Researcher: The nanobody covers a patch of helices and loops, including the C-terminal tail, on an MGMT family protein.

The target sequence is: MESHCDDFYERVYILVRQIPRGKVTTYGHIARALGLRSGARLVGWALNAARYRPDIPCHRVVNRRGELSGKMHFATPTLMRELLESEGVRVENDRVDLRRYLWIPPTL

The starting nanobody is: QLQLVESGGGLVQAGGSMRLSCAASRNVALLPVGWHRQAPGKQRELVAKILGSSPDYADSVKGRFTISRDNTKNTVYLQMNSLKVEDTAVYYCAALELSTARIYWGQGTQVTVSS

Computed backbone of the complex, before any changes:
């Protein structure tokens, strides 16, 4: 684990903070924006560690099928959906339509 | 509004070293920042970028160039070693506003590598 001034978790949080209200992105898009071919699981672990951090909008990150796969890590089983719905995101059967709501992190 | 000002360019012999600096007018610690370059008659190309403390480099400069930042000074650096004539270009500092995908550019600093 790199500990000096380079922390993968904090880079995930930088990107997640920038997801616009009313949009979502995926674990995979975050991982690829950070230069990882297959880092979606690592992104998931970083977001799980941020559950207690209200400044990190973890509810805006879904899996590649638009499913709310992280919902059980929120305080109640429905909180993730409720947060998304409060932002105008339609959630049906714990899934978001990525054609409508996907935001892809831009890169330099 | 974000302003970026490059400095440190000039003339250097092939095999030499040079360090570029980019001063930002406000805190850029949470933005992707980096360097592009444009040689005469060529398109601007990415050289190096950094998000947090994690750098990424174009293949043509990997192992020779090092990007770093000092967030207490709102400054980004590009250390260029083992310079080649092909590195001759105007070097531009860039910062990315993630929410809008807008890129802020500096005005550039000339680097000329003589043989």
């Amino acid at each position: 684990m790199e500990s000096h001034c380079d922390d993968f978790y904090e880079r995930v949080y930088i990107l997640v903070r920038q997801i616009p209200r009313g949009k979502v992105t995926t674990y995979g898009h975050i991982a690829r924006a950070l230069g990882l071919r297959s880092g979606a699981r690592l992104v998931g672990w970083a977001l799980n560690a941020a559950r207690y951090r209200p400044d990190i909008p973890c509810h805006r990150v879904v899996n590649r099928r638009g499913e709310l796969s992280g919902k059980m890590h929120f305080a109640t089983p429905t909180l993730m959906r409720e947060l998304l719905e409060s932002e105008g995101v339609r959630v049906e059967n714990d899934r978001v339509d990525l054609r409508r709501y996907l935001w892809i992190p831009p890169t330099l | 509004q974000l302003q970026l000002v490059e400095s440190g360019g000039g003339l250097v012999q092939a095999g030499g070293s040079m360090r570029l600096s980019c001063a930002a007018s406000r805190n850029v610690a949470l933005l992707p920042v980096g360097w592009h370059r444009q040689a005469p008659g060529k398109q601007r190309e990415l050289v190096a970028k950094i998000l947090g403390s994690s750098p990424d480099y174009a293949d043509s400069v990997k192992g020779r160039f090092t990007i770093s930042r000092d967030n207490t000074k709102n400054t980004v650096y590009l250390q260029m070693n083992s310079l080649k004539v092909e590195d001759t270009a105007v070097y531009y500092c860039a910062a990315l506003e993630l929410s809008t995908a807008r890129i802020y550019w500096g005005q550039g600093t000339q680097v000329t590598v003589s043989s």

Modeller: Every structure and outcome here is a computed prediction, untested by experiment. Numbering runs sequentially along each chain, with no antibody scheme.

Researcher: In the binder's CDR3, Leu96 lies against the target's tail at Pro106, Thr107 and Leu108. What does Leu96Trp do?

Modeller: Predicted binding is greatly reduced, and no reliable pose emerges. The indole is probably too bulky here.

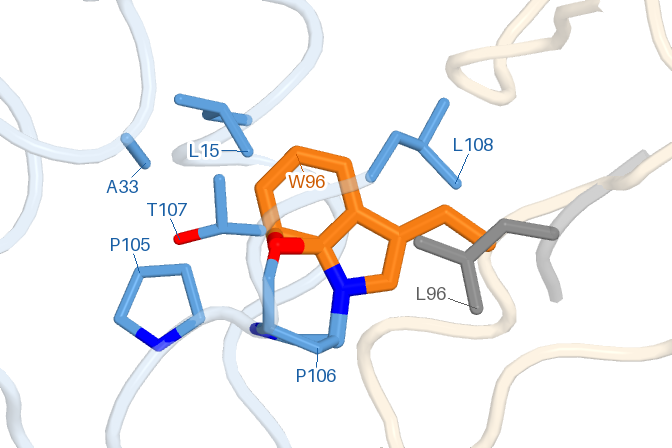
Leu96Trp near target Pro106, Thr107 and Leu108, with the old side chain gray, the new one orange and target residues blue. Throughout, dashed lines are the polar contacts of just the one model drawn; a bond that most other predictions lack is treated as absent in the text.

Researcher: What about Lys49Trp/Ser54Asp/Ala94Tyr? In CDR2, Lys49 contacts target Leu108 and Ser54 hydrogen-bonds to target Arg11; CDR3's Ala94 grazes Leu108.

Modeller: This candidate scores far below the start, with no convincing placement. The two aromatics may crowd the tail, but their effects aren't isolated.

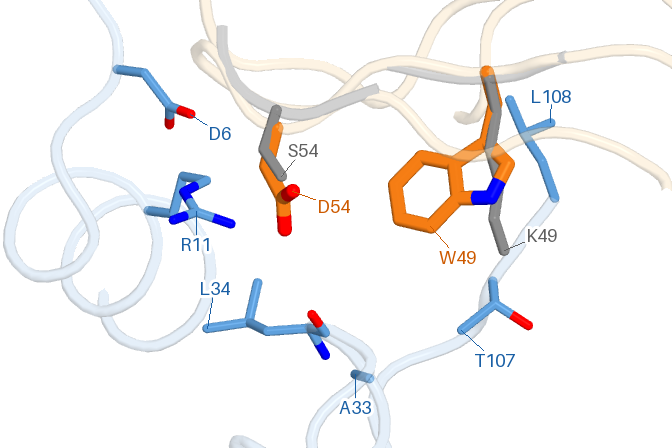
Lys49Trp/Ser54Asp overlaid on the earlier pose, near target Arg11 and Leu108.

Researcher: And Val33Thr/Ala101Val? CDR1's Val33 brushes target Leu108, and CDR3's Ala101 rests on target Pro106.

Modeller: It is a better predicted binder and becomes the working design. Thr33 stays marginal, while Val101 reaches target Gln18 and Trp103 as well as Pro106. The pose shifts, and the backbone of binder Ala29 and Leu30 hydrogen-bonds to target Arg11. Valine plausibly fills space that alanine leaves empty, though either substitution could contribute.

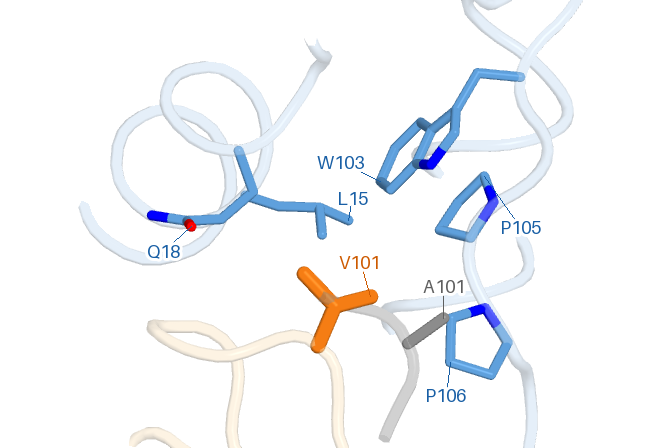
Ala101Val near target Gln18, Trp103 and Pro106, with the old binder overlaid on the new pose.

Researcher: CDR2's Leu51 now touches target Arg11 and Leu34. How does Leu51Ile fare?

Modeller: Predicted affinity rises, so it is kept. Isoleucine has the same partners, and contacts don't clearly explain the gain, although binder Arg69 no longer sits near the like-charged target Arg11.

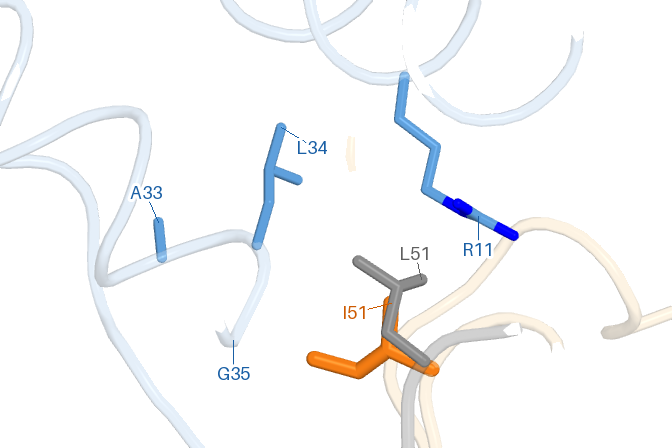
Leu51Ile beside target Arg11 and Leu34.

Researcher: What happens with Val101Ala, where valine meets target Gln18, Trp103 and Pro106?

Modeller: Predicted affinity falls steeply. Alanine keeps only Pro106, and the pose shifts, taking binder Leu98 off target Arg11 and Ile14. Valine's extra methyl groups seem to help seat CDR3.

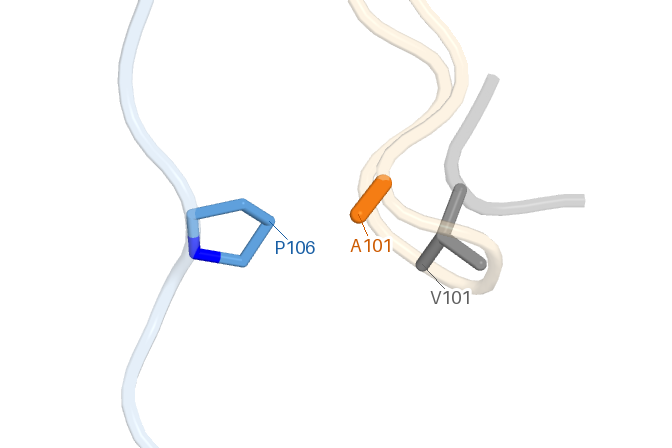
Val101Ala near target Pro106, with the old binder overlaid on the new pose.

Researcher: CDR1's Pro32 sits against target Leu108. What of Pro32Val?

Modeller: It is far inferior by the score, and its placement is uncertain. Proline's ring may hold this version of the loop in shape.

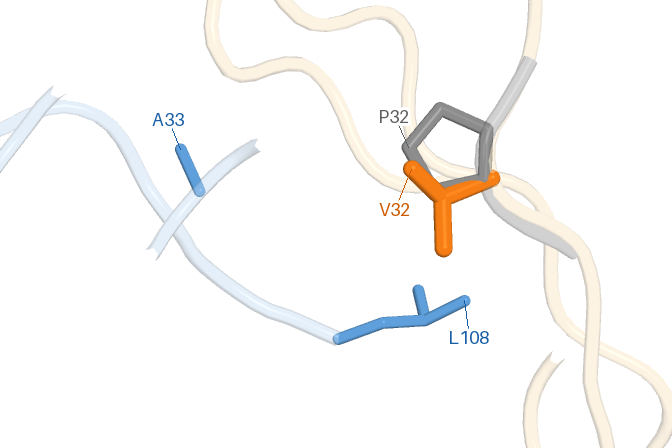
Pro32Val overlaid on the earlier pose, near target Ala33 and Leu108.

Researcher: Consider Lys49Phe/Ile51Trp/Ala95Tyr. Lys49 and CDR3's Ala95 skim target Leu108, while Ile51 contacts target Arg11 and Leu34.

Modeller: That is a much poorer predicted binder, without a dependable pose. Three aromatic side chains may exceed the available room.

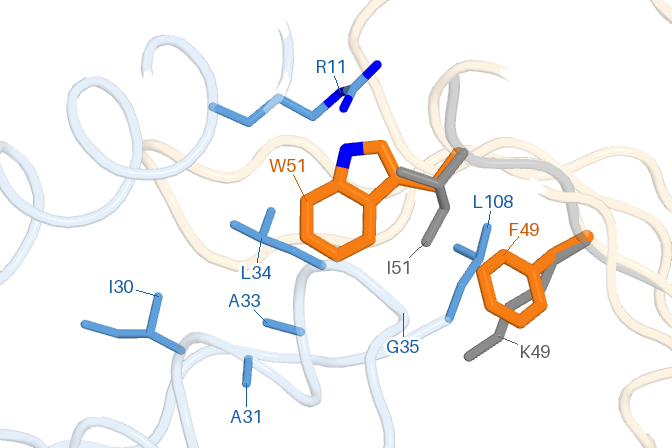
Lys49Phe/Ile51Trp overlaid on the earlier pose, near target Arg11, Leu34 and Leu108.

Researcher: And Ser54Arg/Val101Ala? Ser54 now lacks a consistent partner; Val101 spans target Gln18, Trp103 and Pro106.

Modeller: It scores far below the working design. In a shifted pose, Arg54 lies against target Arg11, pairing positive charges, and Ala101 retains only Pro106. Repulsion may contribute, but Val101Ala alone already costs heavily.

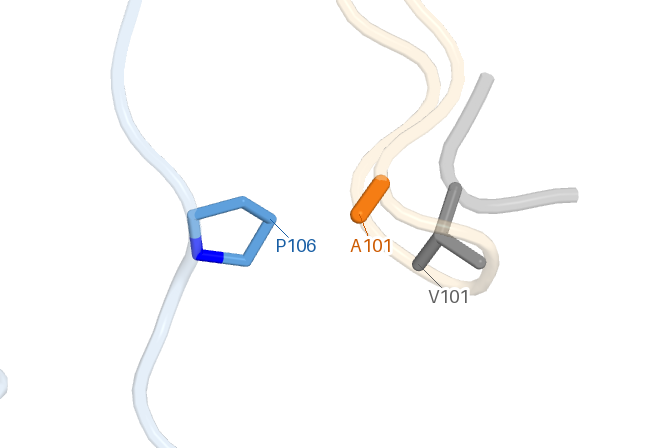
Val101Ala beside target Pro106, with the old binder overlaid on the new pose.

Researcher: What about Leu31Asp/Pro32Val/Arg102Leu? Pro32 contacts target Leu108, while CDR1's Leu31 and CDR3's Arg102 have no lasting target partners.

Modeller: Predicted binding is improved, and all three are carried forward. Val32 still meets Leu108 and the other two remain unengaged, so contacts don't explain it. Since Pro32Val alone scores poorly, its companions may alter the loop conformations to accommodate it.

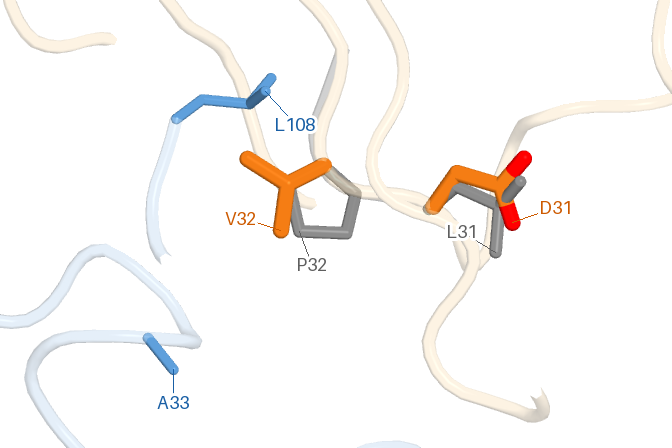
Leu31Asp/Pro32Val with target Ala33 and Leu108.

Researcher: Ser54 still has no regular partner. What does Ser54Arg do alone?

Modeller: Predicted binding is essentially unchanged, so serine stays. Arg54 hydrogen-bonds to the backbone of target Leu34 and touches target Leu36, but binder Leu96 loses target Leu108. Gain and loss may cancel.

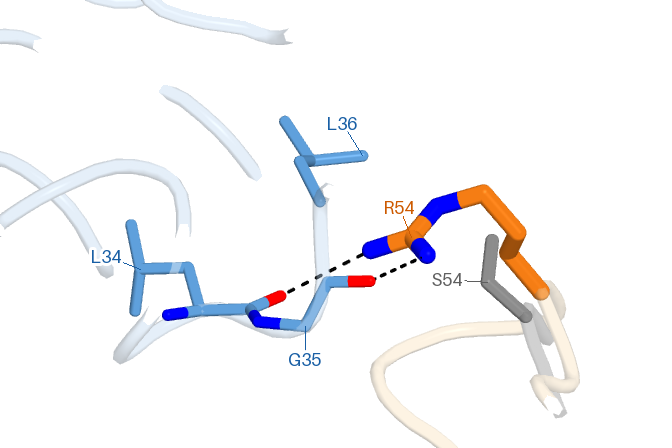
Ser54Arg near target Leu34, Gly35 and Leu36.

Researcher: And Ser54Arg/Val101Ala on this working design, replacing that free serine and the valine against target Gln18, Trp103 and Pro106?

Modeller: The candidate is inferior by the score. Arg54 touches target Leu36, but Ala101 holds only Pro106. Binder Leu30 loses its hydrogen bond to target Arg11, and binder Asp56 its salt bridge to target Arg37, probably outweighing the new contacts.

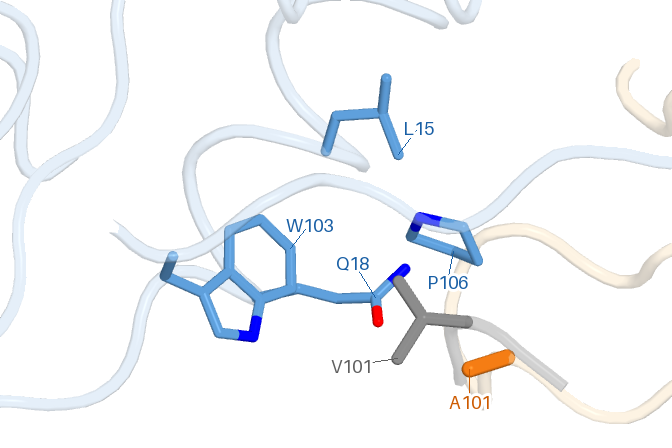
Val101Ala with target Gln18, Trp103 and Pro106.

Researcher: How does Val101Ala alone fare here, starting from those same valine contacts?

Modeller: Predicted binding is sharply reduced. Again alanine reaches only target Pro106, and binder Leu98 leaves target Ile14 and Leu34. A new hydrogen bond from binder Lys49 to target Thr107 apparently cannot replace that hydrophobic packing.

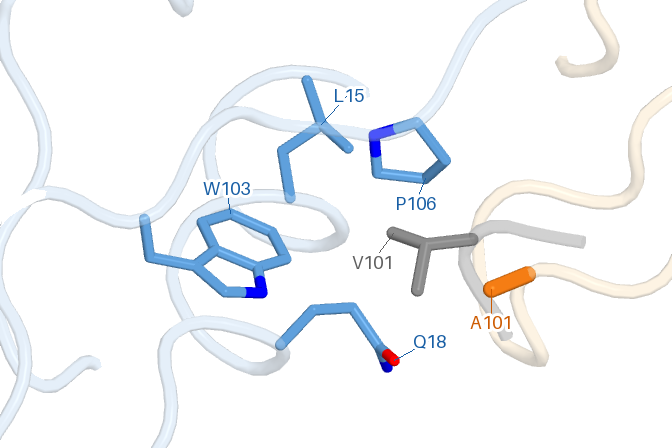
Val101Ala amid target Leu15, Gln18, Trp103 and Pro106.

Researcher: Val101Ala/Ile103Thr changes that valine plus CDR3's Ile103, which lies on target Pro106 and Leu108. What follows?

Modeller: Predicted affinity falls a long way. Ala101 keeps just Pro106, and Thr103 merely grazes Leu108. Smaller, polar threonine probably covers the tail less well, though its share of the loss is unclear.

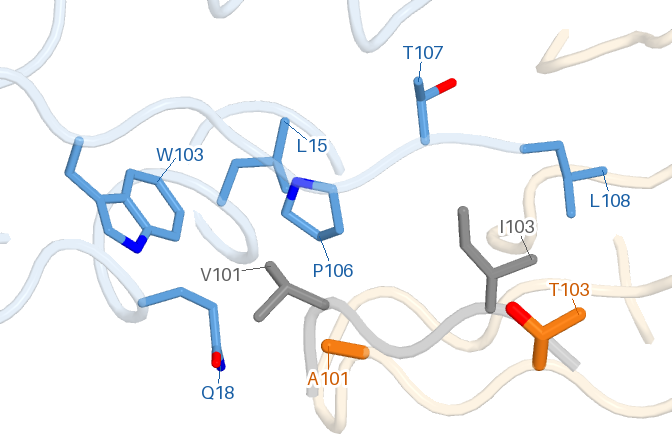
Val101Ala/Ile103Thr near target Trp103, Pro106 and Leu108.

Researcher: What of Lys49Tyr/Ile51Pro? Lys49 brushes target Arg32 and Leu108; Ile51 meets target Arg11 and Leu34.

Modeller: It is a far poorer predicted binder, with no trustworthy pose. Proline could distort the CDR2 backbone, or tyrosine could crowd the interface.

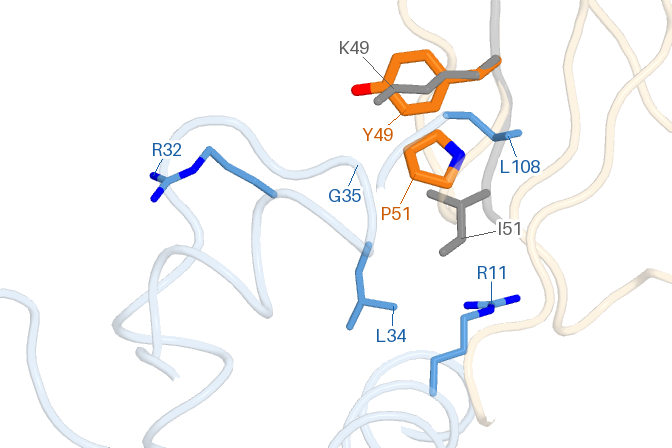
Lys49Tyr/Ile51Pro overlaid on the earlier pose, near target Arg11, Arg32, Leu34 and Leu108.

Researcher: And Ser53Asp/Asp56Ser in CDR2? Ser53 hydrogen-bonds to target His4, and Asp56 forms a salt bridge with target Arg37.

Modeller: That scores far below the working design. Both interactions disappear although net charge is unchanged, suggesting that the placement of these polar groups matters. Either loss could dominate.

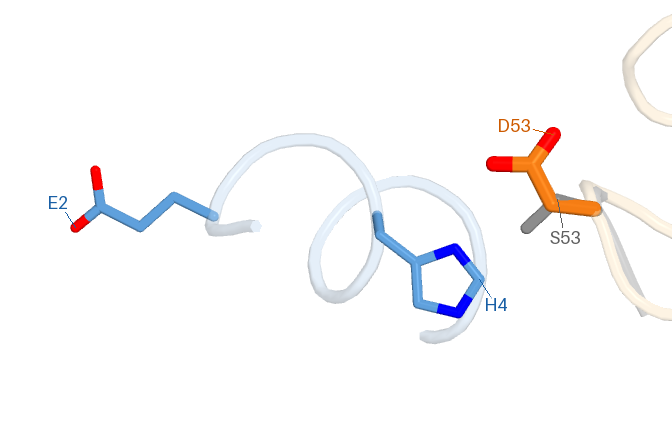
Ser53Asp near target Glu2 and His4.

Researcher: How about Gly34Phe/Ile51Trp/Leu98Glu? CDR1's Gly34 skims target Leu108. Ile51 and CDR3's Leu98 share target Arg11 and Leu34, with Leu98 also on target Ile14.

Modeller: Predicted binding is greatly reduced, leaving the pose unresolved. Glutamate might pair with Arg11, but burying charge beside Ile14 and Leu34 is probably costly, and the aromatics may clash.

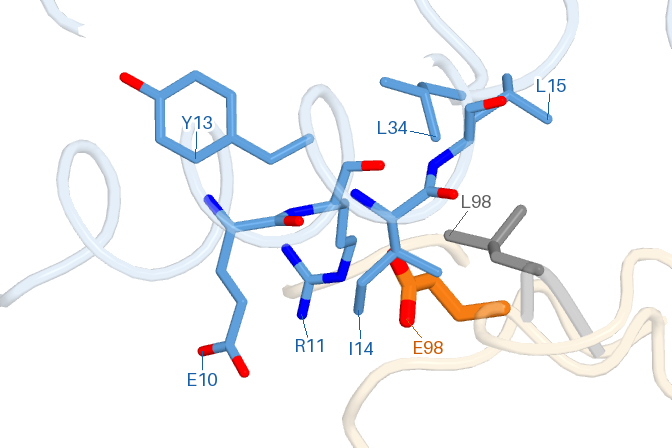
Leu98Glu overlaid on the earlier pose, near target Arg11, Ile14 and Leu34.

Researcher: And Leu98Asp/Thr100Ser? Leu98 has those same partners, and nearby Thr100 lightly touches target Gln18.

Modeller: It is far inferior by the score and cannot be placed reliably. Thr100Ser is the milder change, so I suspect the charge at a hydrophobic site, though neither is isolated.

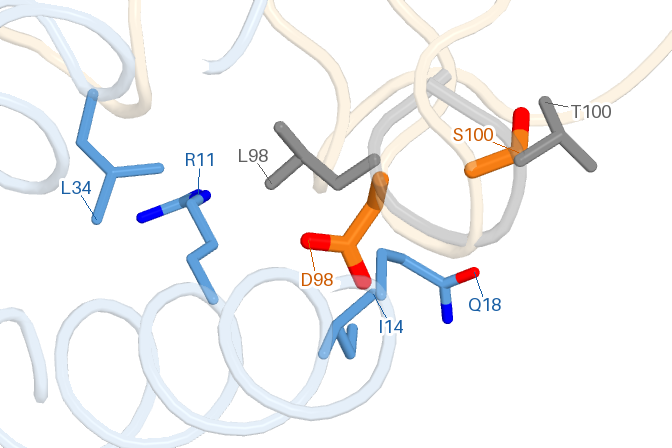
Leu98Asp/Thr100Ser overlaid on the earlier pose, near target Arg11, Ile14, Gln18 and Leu34.

Researcher: Which design is best overall?

Modeller: The one carrying Leu31Asp/Pro32Val/Val33Thr/Leu51Ile/Ala101Val/Arg102Leu. It scores far above the start, with a confidently predicted interface.

Its sequence is: QLQLVESGGGLVQAGGSMRLSCAASRNVALDVTGWHRQAPGKQRELVAKIIGSSPDYADSVKGRFTISRDNTKNTVYLQMNSLKVEDTAVYYCAALELSTVLIYWGQGTQVTVSS

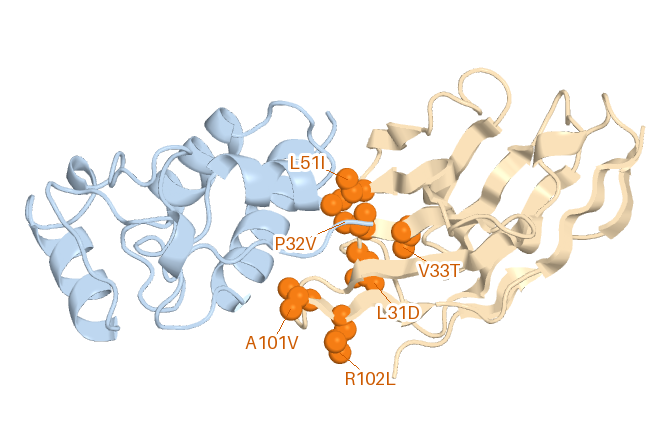
The final complex, with the target pale blue, the binder pale orange and side chains that differ from the start as orange spheres.

Researcher: What does this target want from a binder?

Modeller: The predictions favor medium-sized aliphatic side chains. The clearest case is binder Val101, against target Gln18, Trp103 and Pro106. Binder Leu96 and Ile103 cover target Pro106 and Leu108, with binder Val32 and framework His36 also on Leu108. Binder Ile51 and Leu98 cover the target's helices around Arg11 and Leu34.

Around that core, they favor well-placed polar groups: the CDR1 backbone at target Arg11, the Ser99 backbone at target Gln18, Ser53 at target His4 and acidic Asp56 at target Arg37.

They disfavor alanine at binder position 101 and tryptophan at 96. Aromatics at 49, tryptophan or proline at 51, and acids at 98 also look worth avoiding, though that evidence comes only from combined substitutions. Valine at 32 is favored only in the company of Leu31Asp/Arg102Leu.